The starting design is an antibody Fv that sits against a largely helical face of a bacterial glutaredoxin, with both variable domains touching it. All structures and binding outcomes here come from computation, and none has been measured.

Target sequence: MASVIIYTTNSCPYCKAAKNLLHSKGIPYQEINVEEDQTKRKWLTQVTGQRTVPQIFINDKSIGGFQELSELDQEGKLDGMLV

Starting design: VH: QVQLLESGAELARPGASVKLSCKASGYTFTDHAMQWVRQRPGQGLEWIGAIIPENGKTRYSQKFKGKATLTADTSSSTASMQLSSLASEDSAVYYCARFRGKDHYWGQGTSVTVSS VL: DIQMTQSPSSLSASLGGKVTITCKANQDVYLLVAWYQHKPGKGPRLLIYYADNLGSGISSRFSGSGSGRDYSFSISNLEPEDAATYYCLQRKNSTGTFGGGTKLEIK

Predicted starting complex, target first:
């Protein structure tokens, strides 16, 4: 079973798009809102090299944001991920 | 290094079919979708469609449904496009391409000429 | 199919100058926009991906921006080698659409 974690903030359109994509594929995920968590946002920047949300991890590996998730779907990589 | 090597130039009569091939190397063929693009003389780039080699799933531009058929042979790491019912407007250079993030790769292009 | 309206269709500019090209989609494409350079006899070259990220080995003279339906691409400090045709490409929903292209001439 793959583990999916998405880090988000409030009022984040690409976070909503990412969650909608995961939902449409039937992929369960844990959401961690970092709006008021400065320490977690700094940690995300360190491990991903990016300051943006969403930040998505699959099996503890950073895959990036919505655009990267969308490309994984376009390559057929989400369809078999949790099987 | 990633390479996409396309088949040689094609000359065809109107109404015929041709099959273009694109042999991939330097990466795991089943990990990436293969895109097809054409450019008619003096015209811009047109996206034709894409295939996912692992499962054979395809997507087409509406314009090319019924014109193009995409297939993939995982044993030879080769993607193919068949163009049917050729007309003079199908004369073009046809590219295979692989798009992901910052890493986009293109074949050298295959010229197709349709003449009576 | 998603439409991409690219403008202008051609332009001419001086060495050292700056140009801006735009693409407008008929629906939100969520930054899934790339910009290509294409010269006769060569394959297309990726310049910008995800609307504003530089491709591998691409000079910072090239830049992109935009969101929603509206995207822009710019070249600063124009060089003779920048004479080419430029295209936007959208890739939403496993589809693709190129803009109509912009032919850039350097005087």
């Amino acid at each position: 079973m793959a583990s999916v974690i998405i880090y988000t903030t409030n009022s984040c359109p690409y976070c909503k798009a990412a969650k909608n994509l995961l939902h449409s594929k039937g992929i369960p995920y844990q959401e961690i809102n970092v709006e008021e968590d400065q320490t977690k946002r700094k940690w995300l920047t360190q491990v991903t090299g990016q300051r943006t949300v969403p930040q998505i991890f699959i099996n503890d590996k950073s895959i990036g944001g919505f655009q990267e998730l969308s490309e994984l779907d376009q390559e057929g990589k989400l369809d078999g991920m949790l099987v | 290094q990633v390479q996409l090597l396309e088949s040689g130039a094609e000359l065809a009569r109107p109404g015929a079919s041709v099959k273009l091939s694109c042999k991939a190397s330097g990466y795991t063929f089943t990990d990436h979708a293969m895109q097809w693009v054409r450019q008619r003389p003096g015209q811009g780039l047109e996206w034709i469609g894409a295939i996912i080699p692992e499962n054979g799933k395809t997507r087409y531009s509406q314009k090319f449904k019924g014109k193009a058929t995409l297939t993939a042979d995982t044993s030879s790491s080769t993607a193919s496009m068949q163009l049917s019912s050729l007309a003079s407007e199908d004369s073009a250079v046809y590219y295979c391409a692989r798009f992901r993030g910052k890493d986009h790769y293109w074949g050298q292009g295959t010229s197709v000429t349709v003449s009576s | 199919d998603i439409q991409m309206t690219q403008s202008p269709s051609s332009l001419s500019a001086s060495l050292g100058g700056k140009v801006t090209i735009t693409c407008k989609a008929n629906q939100d494409v969520y930054l899934l926009v790339a910009w290509y350079q294409h010269k006769p006899g060569k394959g297309p070259r990726l310049l910008i991906y995800y609307a504003d990220n530089l491709g591998s080995g691409i000079s910072s003279r090239f830049s992109g921006s935009g969101s929603g339906r509206d995207y822009s691409f710019s070249i600063s400090n124009l060089e003779p080698e920048d004479a080419a045709t430029y295209y936007c490409l959208q890739r939403k929903n496993s589809t693709g659409t190129f803009g109509g292209g912009t032919k850039l001439e350097i005087k």

Numbering is sequential along each chain. Antibody residues are marked VH or VL, and unmarked residues belong to the target.

The VH loops gather around Glu71, Glu75 and Lys77. VL CDR1 lies against Tyr14, Phe66 and Gln67, VL CDR2 meets Gln67, Glu68 and Glu71, and VL CDR3 holds Gln74. Each candidate is compared with the parent sequence, meaning the best design up to that point.

## VH Phe99Val

What would you expect VH Phe99Val to do to binding strength, if anything? It is predicted to weaken it.

VH Phe99, in CDR3, only grazes Glu71 and Glu75, and valine keeps just the touch on Glu75. Elsewhere some contacts form, while VL Tyr50 leaves Glu68. These mixed shifts do not clearly explain the result; the ring may help support its loop.

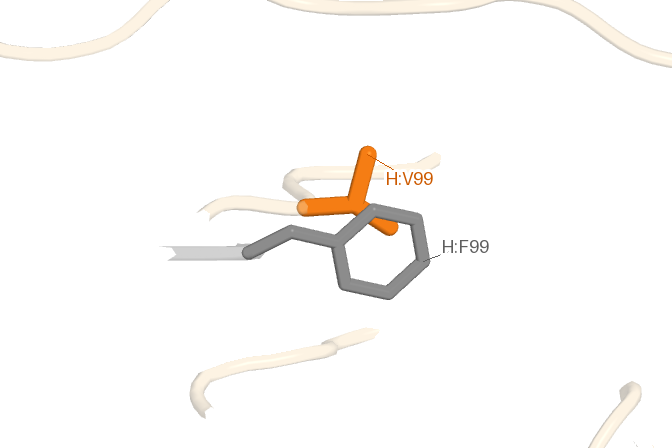
VH Phe99Val has no target residue near enough to draw; close-ups show the old side chain in gray, the new one in orange and target residues in blue. The close-ups each come from a single predicted structure, whose polar contacts are dashed; a bond that most other predictions lack is treated as absent in the text.

## VH Ala33Tyr

Does VH Ala33Tyr weaken or strengthen predicted binding? It weakens it greatly.

VH Ala33, in CDR1, makes a backbone hydrogen bond to Glu75. With tyrosine, the antibody cannot be placed reliably on the target. A position that approaches so closely probably has no room for a large ring.

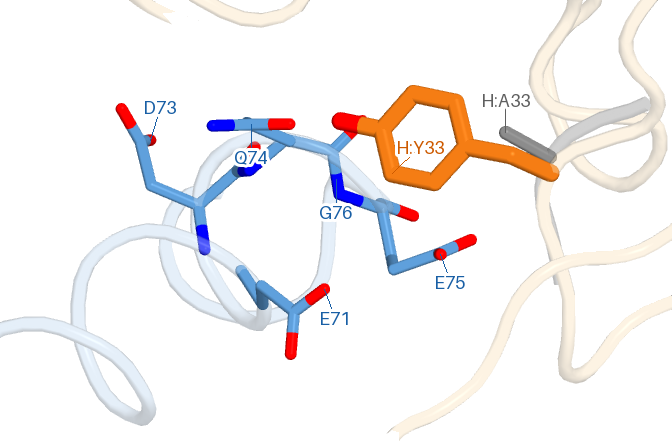
VH Ala33Tyr is laid onto the parent sequence's pose, beside Glu71, Asp73, Gln74, Glu75 and Gly76.

## VH Asp31Gly

Is VH Asp31Gly good or bad for binding? Very bad, by the prediction.

VH Asp31 forms a salt bridge from CDR1 to Lys77, and the glycine candidate has no trustworthy pose. Glycine removes the charge that complements the lysine and may also loosen the loop.

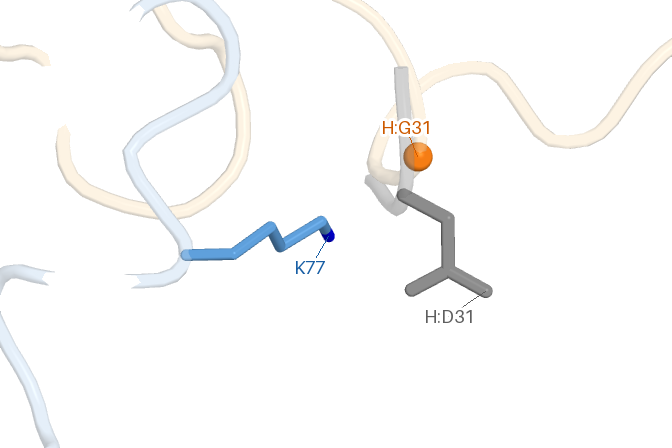
VH Asp31Gly is shown with Lys77.

## VL Leu31Ile

Is VL Leu31Ile better, worse or a tie? It is predicted to be far worse.

VL Leu31, in CDR1, rests against Tyr14 and Gln67. Isoleucine is the same size, yet leaves the binding pose uncertain. Its branch lies nearer the backbone, which may fit this spot poorly.

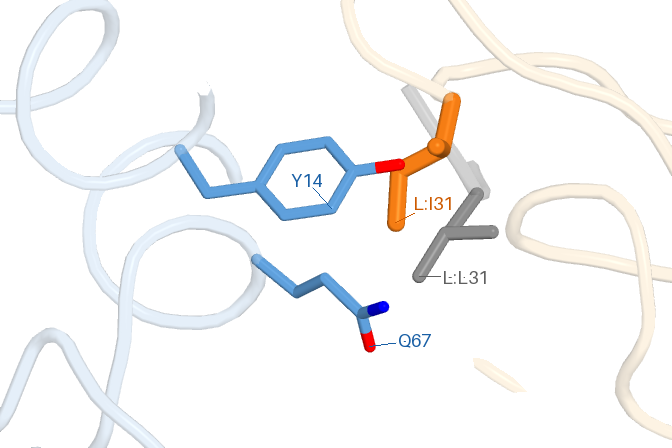
VL Leu31Ile is shown with Tyr14 and Gln67.

## VL Leu31Arg

How would you expect VL Leu31Arg to affect binding? It is predicted to strengthen it, and this candidate becomes the parent sequence.

Arginine keeps the packing against Tyr14 but gives up Gln67. Like leucine, it has no branch next to the backbone, which may be why both fit where isoleucine does not.

The wider interface also shifts. VH His32 now hydrogen-bonds to Glu75 and rests against it, and VH Asp31 adds a backbone hydrogen bond to Lys77. Meanwhile VL Tyr30 and VL Leu32 lose contacts with Gln67, and VH Gly101 loses its backbone hydrogen bond to Glu71. The benefit may therefore be partly indirect.

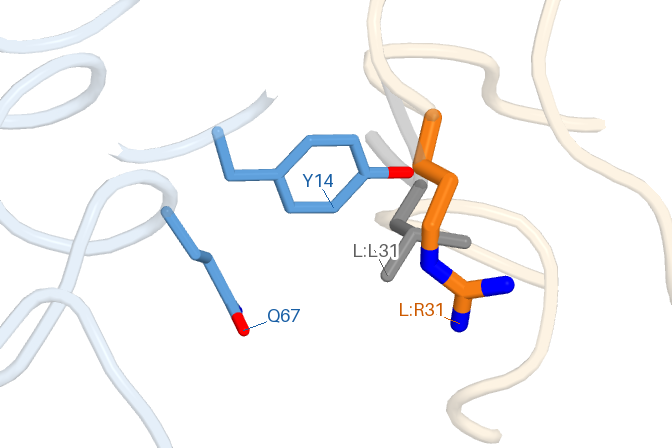
VL Leu31Arg is shown with Tyr14 and Gln67.

## VH Arg100Phe

Does VH Arg100Phe strengthen or weaken modelled binding? It weakens it.

VH Arg100, in CDR3, only brushes Glu75. Phenylalanine lies against both Glu71 and Glu75, but VH His32 loses its packing on Glu75. Removing a positive charge beside these glutamates may cost more than the ring contributes.

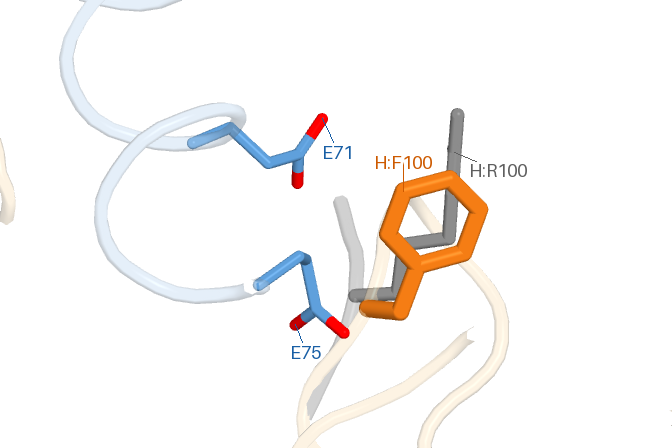
VH Arg100Phe is shown with Glu71 and Glu75.

## VH His32Ser

Good or bad for predicted binding: VH His32Ser? Very bad.

VH His32, in CDR1, gives Glu75 both a hydrogen bond and packing, whereas the shorter serine hardly reaches it. VH Ala33 and VH Ile52 also lose their hold on Glu75, and VH Asn55 loses its hydrogen bond to Asp79. The histidine appears to help seat this whole region.

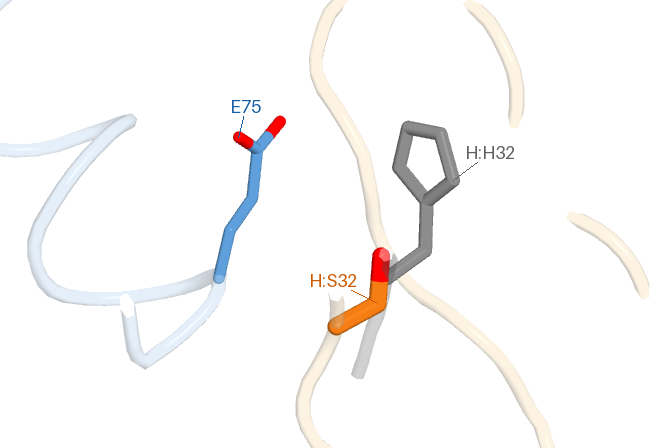
VH His32Ser is shown with Glu75.

## VL Tyr50Phe

Would you tag VL Tyr50Phe as better, worse or a tie? The prediction is worse.

VL Tyr50, in CDR2, leans on Gln67. Phenylalanine keeps that contact and adds Phe66, but VL Tyr30 leaves Tyr14, and hydrogen bonds from VH Asp31 to Lys77 and VH Asn55 to Asp79 disappear. The hydroxyl makes no hydrogen bond to the target in the parent sequence, so its role may be indirect.

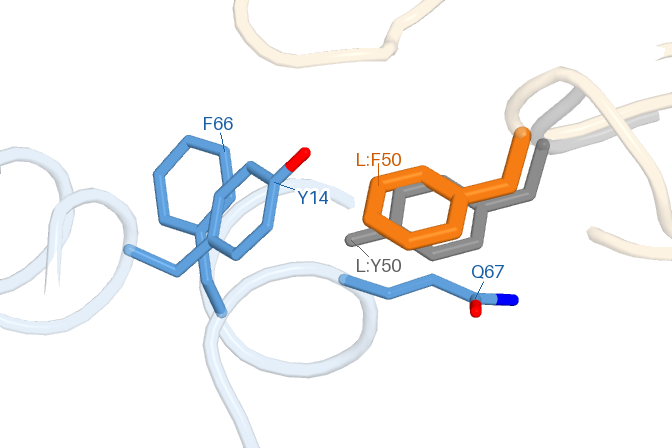
VL Tyr50Phe is shown with Tyr14, Phe66 and Gln67.

## VH Gly101Arg

What, if anything, should VH Gly101Arg do to binding? It is predicted to strengthen it, and the mutation is carried forward.

VH Gly101, in CDR3, scarcely meets Glu71. Arginine lies along that glutamate and forms a salt bridge with it. This pairing of charges probably outweighs the packing lost between VL Arg91 and Gln74.

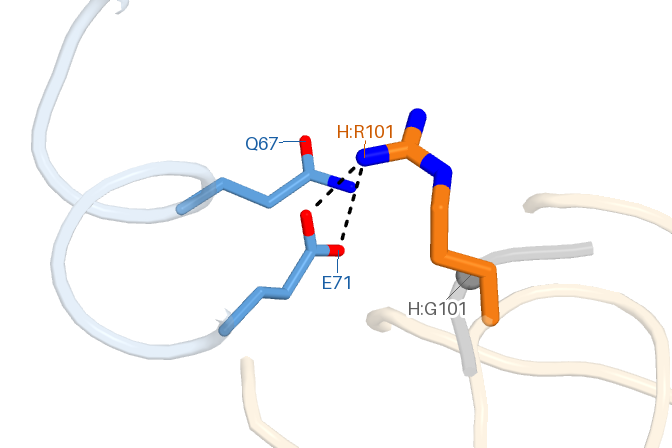
VH Gly101Arg is shown with Gln67 and Glu71.

## VH Ile52Leu

Does VH Ile52Leu weaken or strengthen computed binding? It weakens it sharply.

VH Ile52, in CDR2, covers Glu75 and Gly76, while leucine reaches only Gly76. VH His32 and VH Ala33 lose their hydrogen bonds to Glu75, and a new salt bridge from VH Arg100 to that glutamate does not compensate. Isoleucine's shape seems to hold Glu75 where CDR1 can meet it.

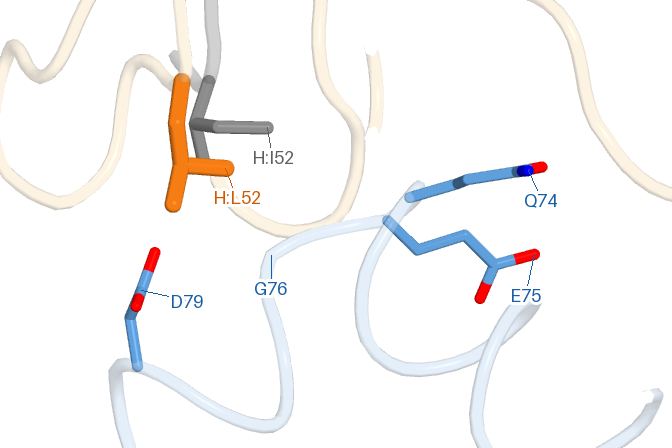
VH Ile52Leu is shown with Gln74, Glu75, Gly76 and Asp79.

## VL Asn53Lys

Is VL Asn53Lys good or bad for binding? Neither, in the prediction, so the parent sequence stays.

VL Asn53, in CDR2, just skims Gln67, and the longer lysine hydrogen-bonds to it. That bond may only repay the cost of ordering a flexible side chain and displacing water.

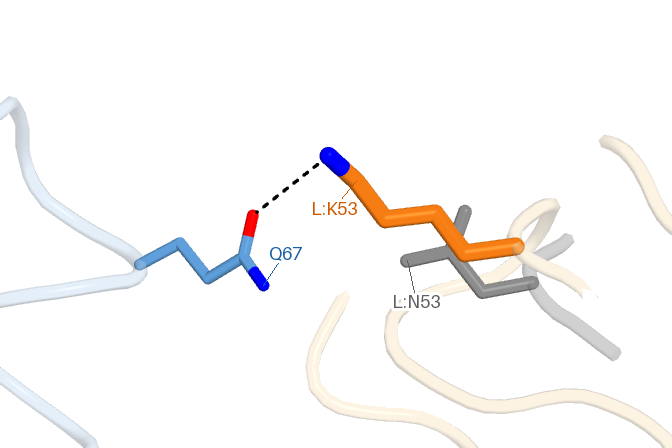
VL Asn53Lys is shown with Gln67.

## VL Tyr30Arg

Better, worse or a tie: VL Tyr30Arg? Far worse, as modelled.

VL Tyr30, in CDR1, nestles against Pro13, Tyr14, Ala17 and Phe66. With arginine, no dependable pose emerges. This largely nonpolar patch probably suits an aromatic ring much better than a charged group.

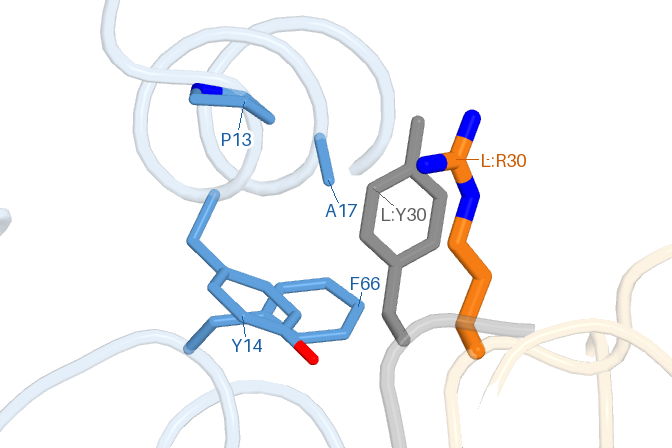
VL Tyr30Arg is shown with Pro13, Tyr14, Ala17 and Phe66.

## VH Arg59Lys

What would you expect from VH Arg59Lys? Predicted binding stays about the same, and the mutation is not kept.

VH Arg59, in CDR2, sits near the similarly charged Lys25. Lysine makes no consistent contact with the target. It remains positive and gains no partner, so any relief from repulsion seems small.

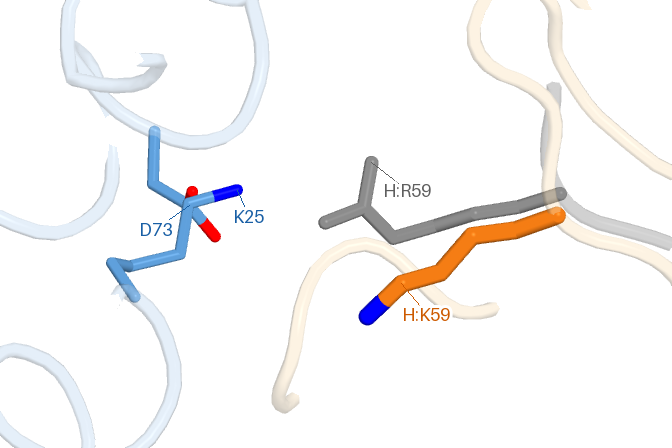
VH Arg59Lys is shown with Lys25 and Asp73.

## VH Arg100Phe beside VH Arg101

Does VH Arg100Phe weaken or strengthen binding in the present parent sequence? It is predicted to strengthen it, and the mutation is carried forward.

VH Arg100 only grazes Glu71 and Glu75, whereas phenylalanine settles against Glu75 with no contacts lost elsewhere. The sole difference from the earlier, unfavorable candidate is VH Gly101Arg. That arginine plausibly supplies the positive charge the loop needs, freeing its neighbor for packing.

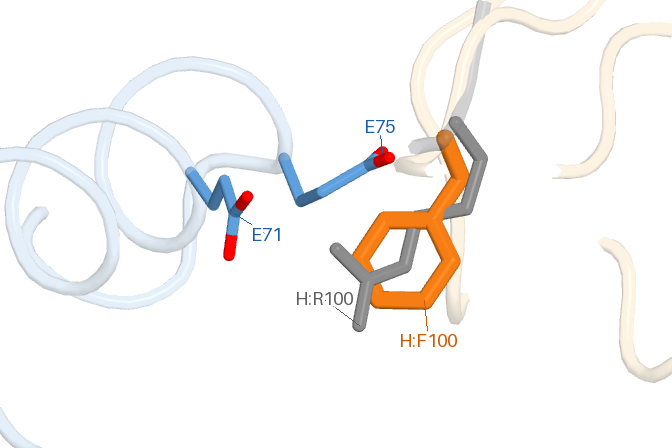
VH Arg100Phe is shown with Glu71 and Glu75.

## VL Leu32Tyr

Good or bad for modelled binding: VL Leu32Tyr? Very bad.

VL Leu32, in CDR1, fits against Phe66 and Ser70. The tyrosine candidate cannot be positioned with confidence, probably because the larger ring crowds the target helix.

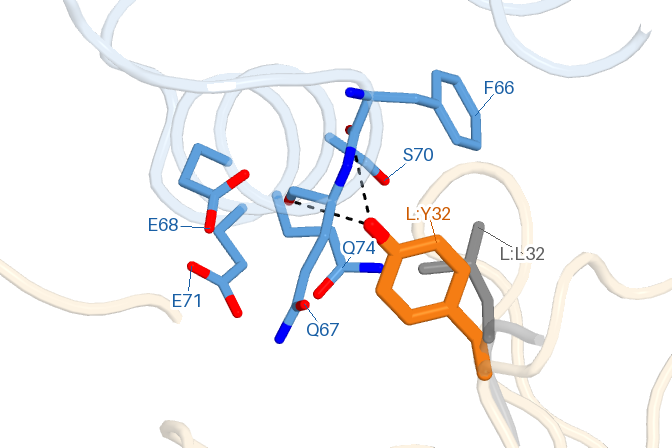
VL Leu32Tyr is shown with Phe66, Gln67, Glu68, Ser70, Glu71 and Gln74.

## What this target wants

The best design is VL Leu31Arg + VH Gly101Arg + VH Arg100Phe. It is predicted to bind far better than the starting design, with a confidently modelled interface.

Final design: VH: QVQLLESGAELARPGASVKLSCKASGYTFTDHAMQWVRQRPGQGLEWIGAIIPENGKTRYSQKFKGKATLTADTSSSTASMQLSSLASEDSAVYYCARFFRKDHYWGQGTSVTVSS VL: DIQMTQSPSSLSASLGGKVTITCKANQDVYRLVAWYQHKPGKGPRLLIYYADNLGSGISSRFSGSGSGRDYSFSISNLEPEDAATYYCLQRKNSTGTFGGGTKLEIK

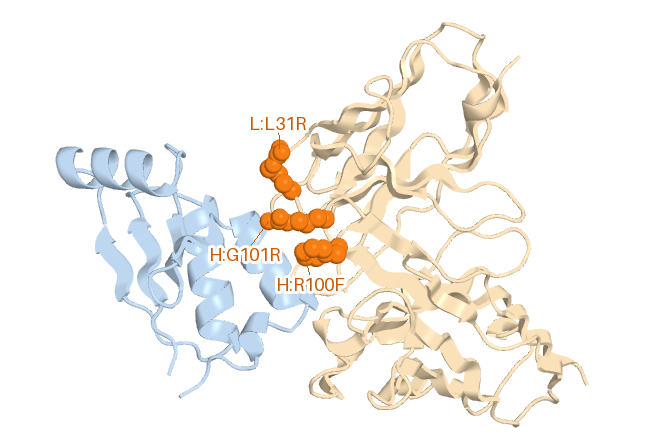
The final complex shows the target in pale blue and the antibody in pale orange, with the mutated side chains as orange spheres.

The predictions favor a close fit around Glu75, built from histidine at VH 32, a small alanine at VH 33 and isoleucine at VH 52. They also favor complementary charges, with VH Asp31 facing Lys77 and VH Arg101 facing Glu71. Phenylalanine at VH 100 is favored once that arginine is present.

On the VL side, they favor an aromatic VL Tyr30 on the nonpolar patch, VL Arg31 along Tyr14, a modestly sized VL Leu32 against Phe66 and Ser70, and VL Tyr50 with its hydroxyl intact. VH Asn55 and VH Lys57 also meet Asp79, and VL Arg91 and VL Ser94 hold Gln74, though no mutation tests these positions.

The predictions argue against bulky rings at VH 33 or VL 32, smaller side chains at VH 31, VH 32 or VH 99, and arginine at VL 30. Even exchanging leucine and isoleucine is costly at VH 52 and VL 31, where shape appears to matter beyond size alone.